# Substitutions in a minibinder against a Listeria methyltransferase

The target is a class I SAM-dependent methyltransferase from Listeria.

Target sequence: MKHHHNHHGEAGFKRKVDYLDRPERSEVLSPEDFLQAMPIGKTASILDLGAGTGFLTIPAAKFVDNTVFALDLDAKMLELIESKAKEAGLANVETLEASMDDIPLEANSVDVVLASLVLHEADSLADVLREVSRVVKTGGYFASLEFDTKGTDLKGPPMEIQISAEKLKEELAGFGFEVVKNWQLDEGMYVSIAVKK

Starting binder sequence: SAAVVASLYKFIFRLRFAGGPEEVDEILDEAKAYMRENGVSFEEVLAVHRRMRGSPMFQFVFPKAADQERFGRTIERLQ

The two are predicted to dock like this:
């Protein structure tokens, strides 16, 4: 019957972009603070899982000289990221239209993987972590931001799909990761920084 | 079950950002098929919706009461 018209889905897409880019997001954890939690040099390659509006992708691409891969299933989000990169004069952003559990990169190809508020959306956390473990280099980093509201759904997704800091640490250990930093933020969120052994 | 809650959450989340009546209809058809295949009642949908309605995201997306009521009527189409 049809192809997508920008008009047909445009209002819903704009509302989603506005929500994902709301100023409060930086107040909880700025992209710069997230990136600075790891000893990342300018030669590091970075993969942003579930890149969305490029909230982390664009700052990451300014932070390093090497490639920043922005992975998302939504082609319209990737088009937005490409536009933002062009407007910012960034030449090191590469978009990947793919699922988090089937990353189109070779094993041991990136120094850092970022996952900000996306892991709870996975159909299988284990399948995502297997792919993350495959693509990140030994000694590389996996940085996550997630909800663990400890008894309230009002600040985030339903508790049934939240991933507690304890569960994430346990799952990561099964895929060769050691959590080296973990701390709580406002709004029932936490950061996890893990190193691939 | 956690799998049913996760699926209903995703349908309701998609409905919140749907751009028009055709996309709404497509999402509702998918949700009805899921509910039929998994024995999910409308009351289970309402329970998940009520939990999501209490979030700051709902107020951000639907700041006006009329829009909140319209979204509720969309959810009721799964009855």
């Amino acid at each position: 019957m049809k192809h997508h018209h920008n008009h047909h889905g445009e209002a819903g897409f704009k509302r989603k972009v506005d929500y994902l880019d709301r100023p409060e997001r930086s107040e909880v954890l700025s992209p710069e603070d997230f990136l600075q939690a790891m000893p990342i040099g300018k030669t590091a390659s970075i993969l942003d899982l579930g890149a969305g509006t490029g909230f982390l992708t664009i700052p990451a691409a300014k932070f390093v000289d090497n490639t920043v891969f922005a992975l998302d299933l939504d082609a319209k989000m990737l088009e937005l990221i490409e536009s933002k990169a062009k407007e910012a004069g960034l030449a090191n952003v590469e978009t990947l239209e793919a699922s988090m559990d089937d990353i189109p990169l070779e094993a041991n190809s990136v120094d850092v993987v970022l996952a900000s508020l996306v892991l709870h959306e996975a159909d299988s956390l284990a399948d995502v972590l297997r792919e993350v473990s495959r693509v990140v280099k030994t000694g590389g980093y996996f940085a996550s931001l997630e909800f663990d509201t400890k008894g309230t759904d009002l600040k985030g997704p339903p508790m049934e799909i939240q991933i507690s800091a304890e569960k994430l640490k346990e799952e990561l250990a099964g895929f060769g990761f050691e959590v080296v930093k973990n701390w709580q933020l406002d709004e029932g969120m936490y950061v996890s920084i893990a190193v691939k052994k | 079950s956690a799998a049913v809650v996760a699926s209903l959450y995703k349908f309701i989340f998609r409905l919140r950002f749907a751009g028009g009546p055709e996309e709404v209809d497509e999402i509702l058809d998918e949700a009805k098929a899921y509910m039929r295949e998994n024995g999910v009642s409308f009351e289970e949908v309402l329970a998940v919706h009520r939990r999501m309605r209490g979030s700051p995201m709902f107020q951000f997306v639907f700041p006006k009461a009329a829009d909140q009521e319209r979204f509720g009527r969309t959810i009721e189409r799964l009855q």

Every structure here is predicted, and every statement about binding is inferred from those models rather than measured.

1. A6Y replaces an alanine on binder helix 1 that only grazes target I161. It is predicted to impair binding and is dropped. The variant has no reliable placement on the target; perhaps a rigid ring is hard to fit here.

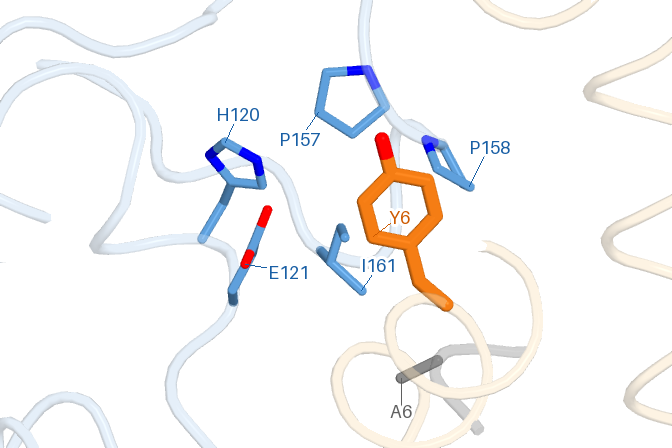
A6Y near target H120, E121 and I161, with the old side chain gray, the new one orange and target residues blue. These views use one predicted model apiece and draw its polar contacts as dashes; the text counts only contacts that most of the models share.

2. F13E, also on helix 1, changes a phenylalanine in marginal contact with target K16. Predicted binding is about the same, and the parent sequence stays. The glutamate lies near the like charge of target E121, apparently at little cost.

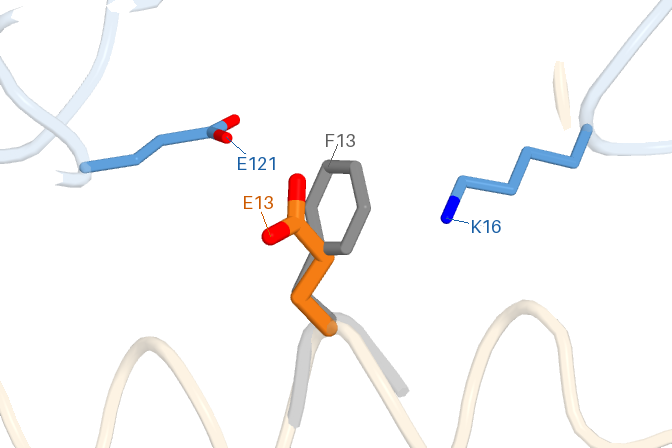
F13E beside target K16 and E121.

3. K10Y, F17Y and G54A come together. On helix 1, K10 hydrogen-bonds to the backbone of target E121 and pairs with D123, while F17 rests against target R15 and K16; G54 on helix 3 brushes target L154. The variant scores far below the parent sequence and is discarded. Its docking is uncertain. Tyrosine cannot keep the lysine's salt bridge, a plausible cost, though the three effects cannot be separated.

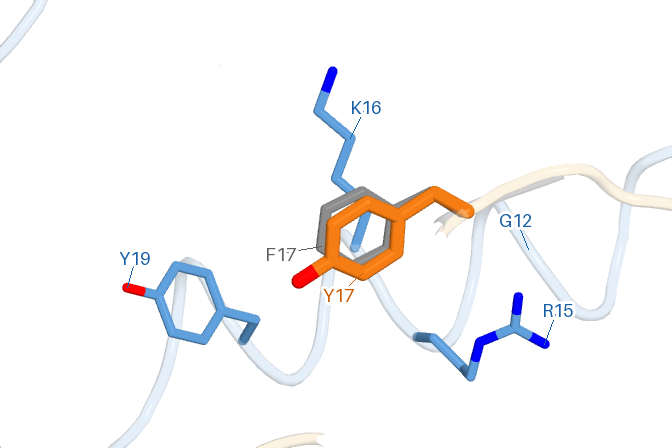
F17Y, overlaid on the parent sequence's pose, with target G12, R15, K16 and Y19.

4. R70E reverses a charge on helix 5, at a position with no persistent target contact. The predicted effect is neutral, and it is not kept. The glutamate makes no lasting contact either, which probably explains the indifference, although binder F13 now settles against target K16.

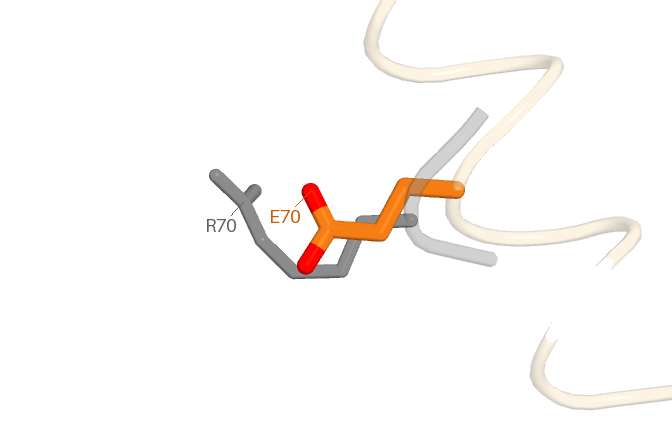
R70E, with no target residue near enough to draw.

5. A2H, A18L and S55W alter a helix 1 residue that skims target E160 and I161, and two loop residues: A18, whose backbone hydrogen-bonds to target R15, and S55, which lies against target L154. The combination is predicted to bind worse and is set aside. No dependable complex emerges. All three side chains grow, so crowding is possible, but it cannot be pinned on any one.

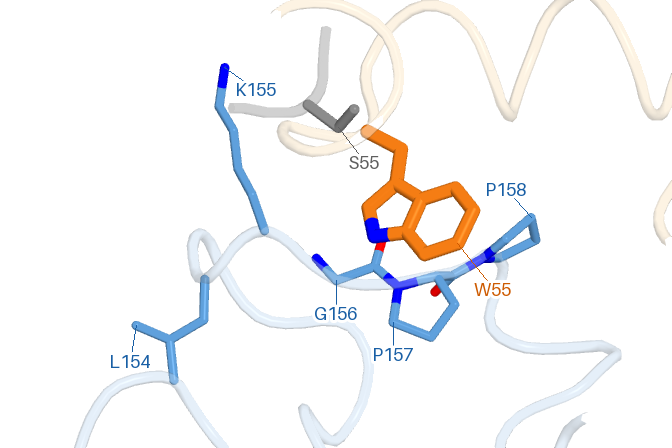
S55W by the target loop from L154 to P158.

6. V5I, G19D and G54Q change a helix 1 valine packed against target P158 and E160, a loop glycine grazing target G9 and G12, and the glycine near target L154. The variant scores level with the parent sequence, which is retained. I5 and Q54 keep the old contacts. D19 packs against target G9, E10 and G12, hydrogen-bonds to the target backbone at A11, G12 and F13, and pairs with target K76. However, binder A18 loses its bond to target R15, which, along with the cost of desolvating a carboxylate, may offset the gains.

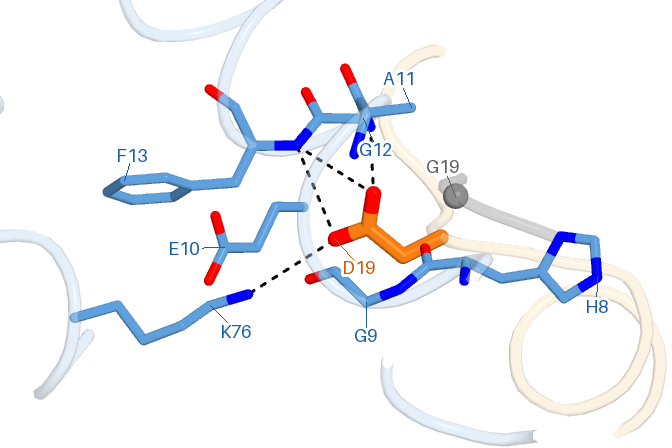
G19D with target H8 through F13 and K76.

7. K10R, F17L and E23K affect the lysine bound to target E121 and D123, the ring on target R15 and K16, and a helix 2 glutamate just reaching target H8 and G9. The predicted effect is strongly negative, and none is kept. The model cannot place this binder with confidence. Preserving charge at 10 and hydrophobicity at 17 may not suffice if shape matters, but the charge reversal could also be responsible.

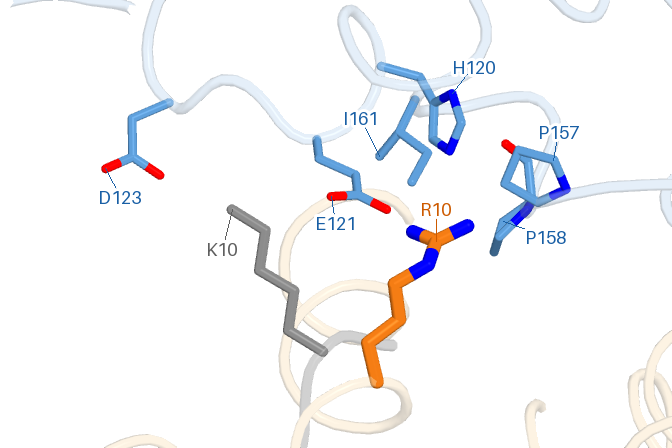
K10R, overlaid on the parent sequence's pose, near target H120, E121 and D123.

8. A6R returns to the alanine that grazes target I161. It is predicted to improve binding and becomes part of the parent sequence. The arginine hydrogen-bonds to the backbone of target H120 and A122 and packs against E121 and I161; binder V5 also gains contact with I161. A flexible stem ending in hydrogen-bond donors likely reaches backbone carbonyls in a way that neither alanine nor tyrosine can.

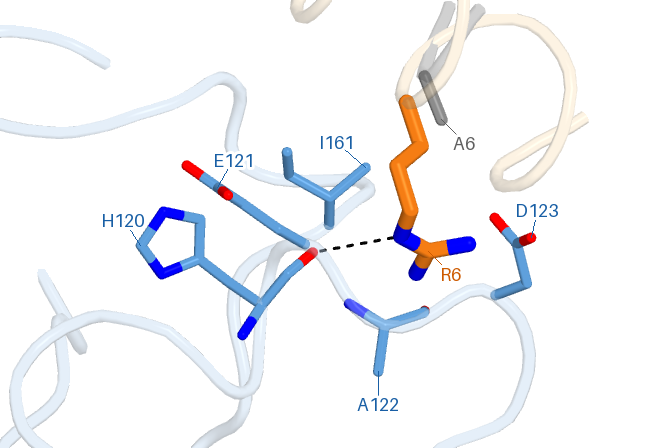
A6R with target H120 through D123 and I161.

9. F17Y, E26M and F60M are next. F17 now contacts target Y19 as well as R15 and K16, E26 on helix 2 has no stable partner, and F60 on helix 4 sits against target D18 and Y19. The variant scores below the parent sequence and is dropped. Neither Y17 nor M60 holds target Y19, with M60 contacting target R22 instead, and binder A18 loses its bond to R15. Thinner packing around target Y19 is a reasonable explanation.

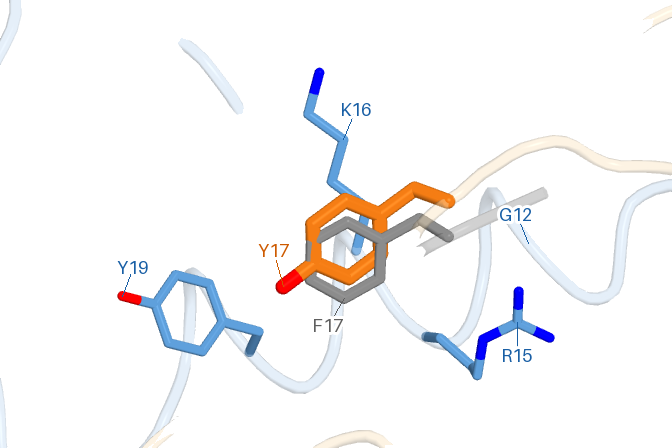
F17Y among target G12, R15, K16 and Y19.

10. R6E, F17V and E23K replace the arginine bonded to target H120 and A122, the ring against target R15, K16 and Y19, and the glutamate brushing target G9. Predicted binding is far worse, so the parent sequence stands. There is no trustworthy pose to inspect, but glutamate cannot donate the arginine's hydrogen bonds, and valine offers much less surface than phenylalanine. Either could contribute.

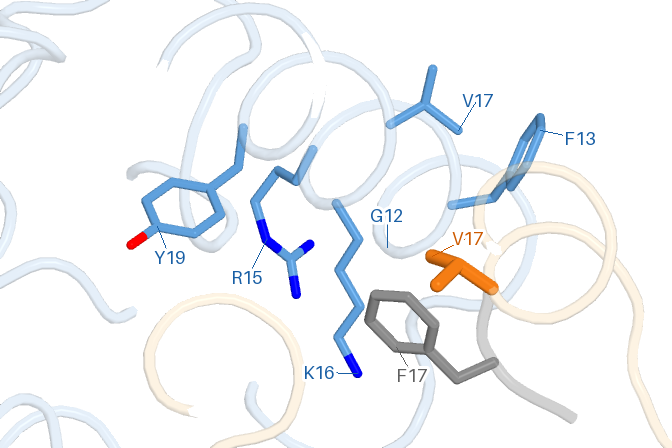
F17V near target R15, K16 and Y19.

11. R6L, G19H and R51N remove that same arginine, the glycine lightly touching target H8, G9 and G12, and a helix 3 arginine salt-bridged to target D153 and E160. They are predicted to impair binding severely and are rejected. The binding mode is unresolved. Loss of R6 is shared with the previous step and is a likely factor, though neither step isolates it.

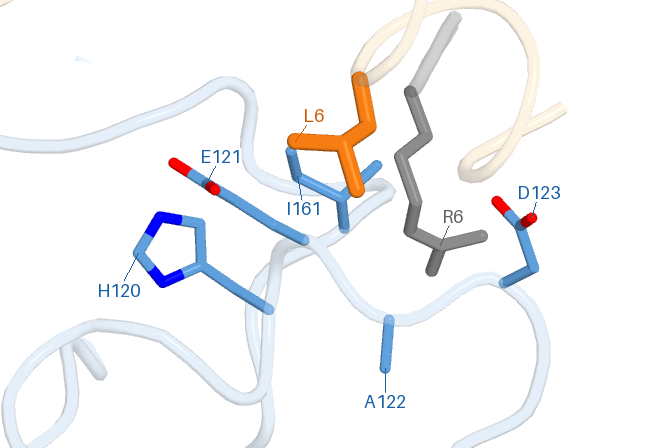
R6L, overlaid on the parent sequence's pose, with target H120 through D123 and I161.

12. G19N changes only the loop glycine beside target H8, G9 and G12. The predicted effect is positive, and the substitution is carried forward. The asparagine packs against target G9 and E10 and hydrogen-bonds to the backbone of target G12 and F13. A compact neutral amide may suit this backbone without aspartate's desolvation cost or histidine's bulk, although both of those appear only alongside other substitutions.

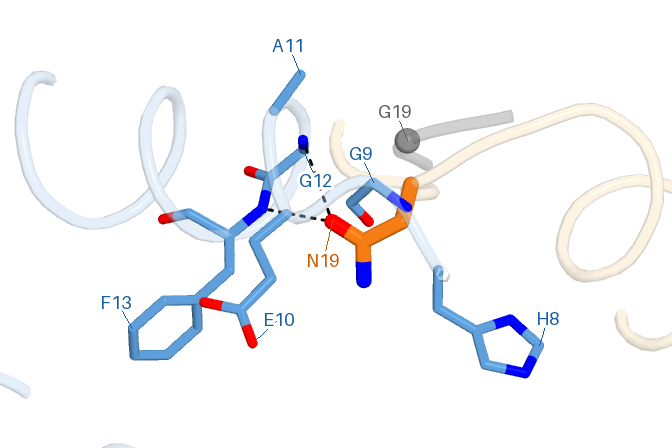
G19N with target H8 through F13.

13. R16M and R51V replace two arginines: R16 on helix 1 bonds through its backbone to target R15, and R51 now pairs with target E160 alone. The variant scores above the parent sequence and replaces it. M16 keeps the backbone bond, while V51 trades the salt bridge for packing against target P158. The benefit could come from that nonpolar contact, from less positive charge near target R15 and K16, or from both.

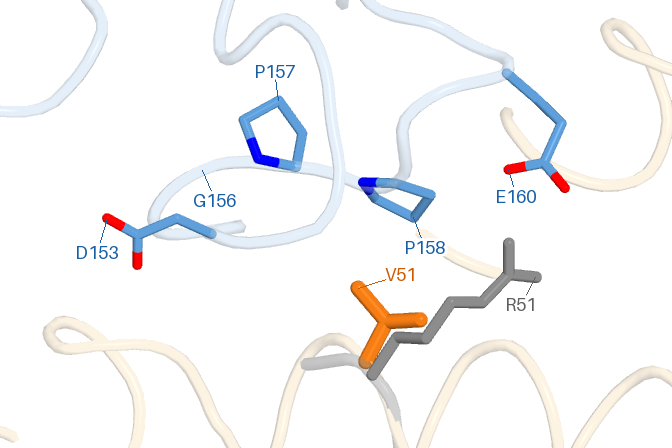
R51V near target D153, P158 and E160.

14. V5N and F17Y alter the valine lying on target P158, E160 and I161 and the ring on target R15, K16 and Y19. The pair is predicted to bind far worse and is discarded. N5 keeps only glancing contact with target E160 and I161, and Y17 again lacks target Y19. Added polarity seems to loosen packing at both ends of helix 1.

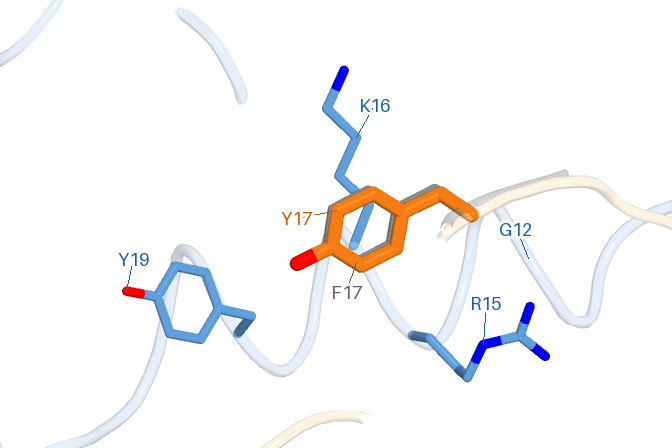
F17Y beside target G12, R15, K16 and Y19.

15. A31M, P56E and F60Y involve a helix 2 alanine with no lasting target contact, a helix 4 proline against target K155, and the ring now touching target D18, Y19 and R22. Together they are predicted to improve binding, and all are kept. E56 packs and forms a salt bridge with target K155 and makes a backbone-to-backbone hydrogen bond with L154, despite the like charge of target E187 nearby. Y60 retains target Y19 and R22, and M31 stays out of contact. Binder V51 gains target D153, and V61 gains target R15 and Y19. E56 offers the most obvious explanation, but is not tested alone.

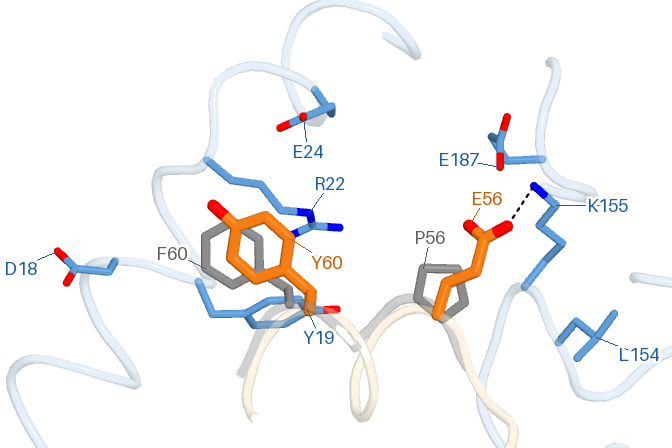
F60Y and P56E with target Y19, R22, L154, K155 and E187.

The best design carries A6R, R16M, G19N, A31M, R51V, P56E and F60Y. It is predicted to bind far better than the start, with a confidently modelled interface.

Final binder sequence: SAAVVRSLYKFIFRLMFANGPEEVDEILDEMKAYMRENGVSFEEVLAVHRVMRGSEMFQYVFPKAADQERFGRTIERLQ

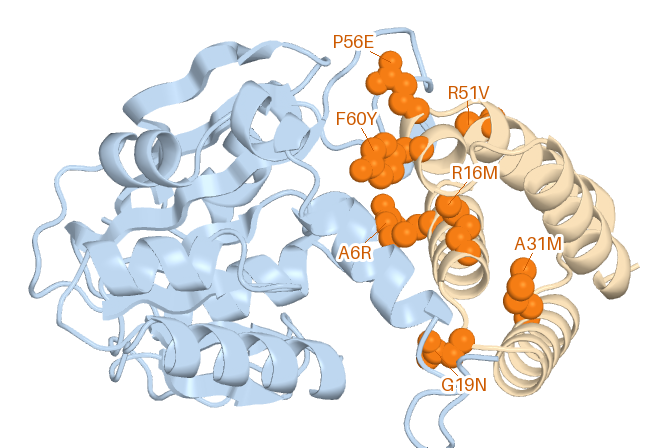
The final complex, with the target pale blue, the binder pale orange and side chains that differ from the start as orange spheres.

Against this target, the predictions favor polar side chains that reach exposed backbone: arginine at binder position 6 for target H120 and A122, and asparagine at 19 for the target stretch from G9 to F13. Both are supported by single substitutions. With less direct support, they favor lysine at 10 for target E121 and D123, and glutamate at 56 for target K155.

For packing, they favor binder V5, Y9 and V51 around target P158, and binder F17, M57, V61 and an aromatic residue at 60 around target Y19. They argue against tyrosine at 6 and, on the evidence of combined substitutions only, against glutamate or leucine at 6, asparagine at 5, and replacing K10 or F17 even with a close chemical relative.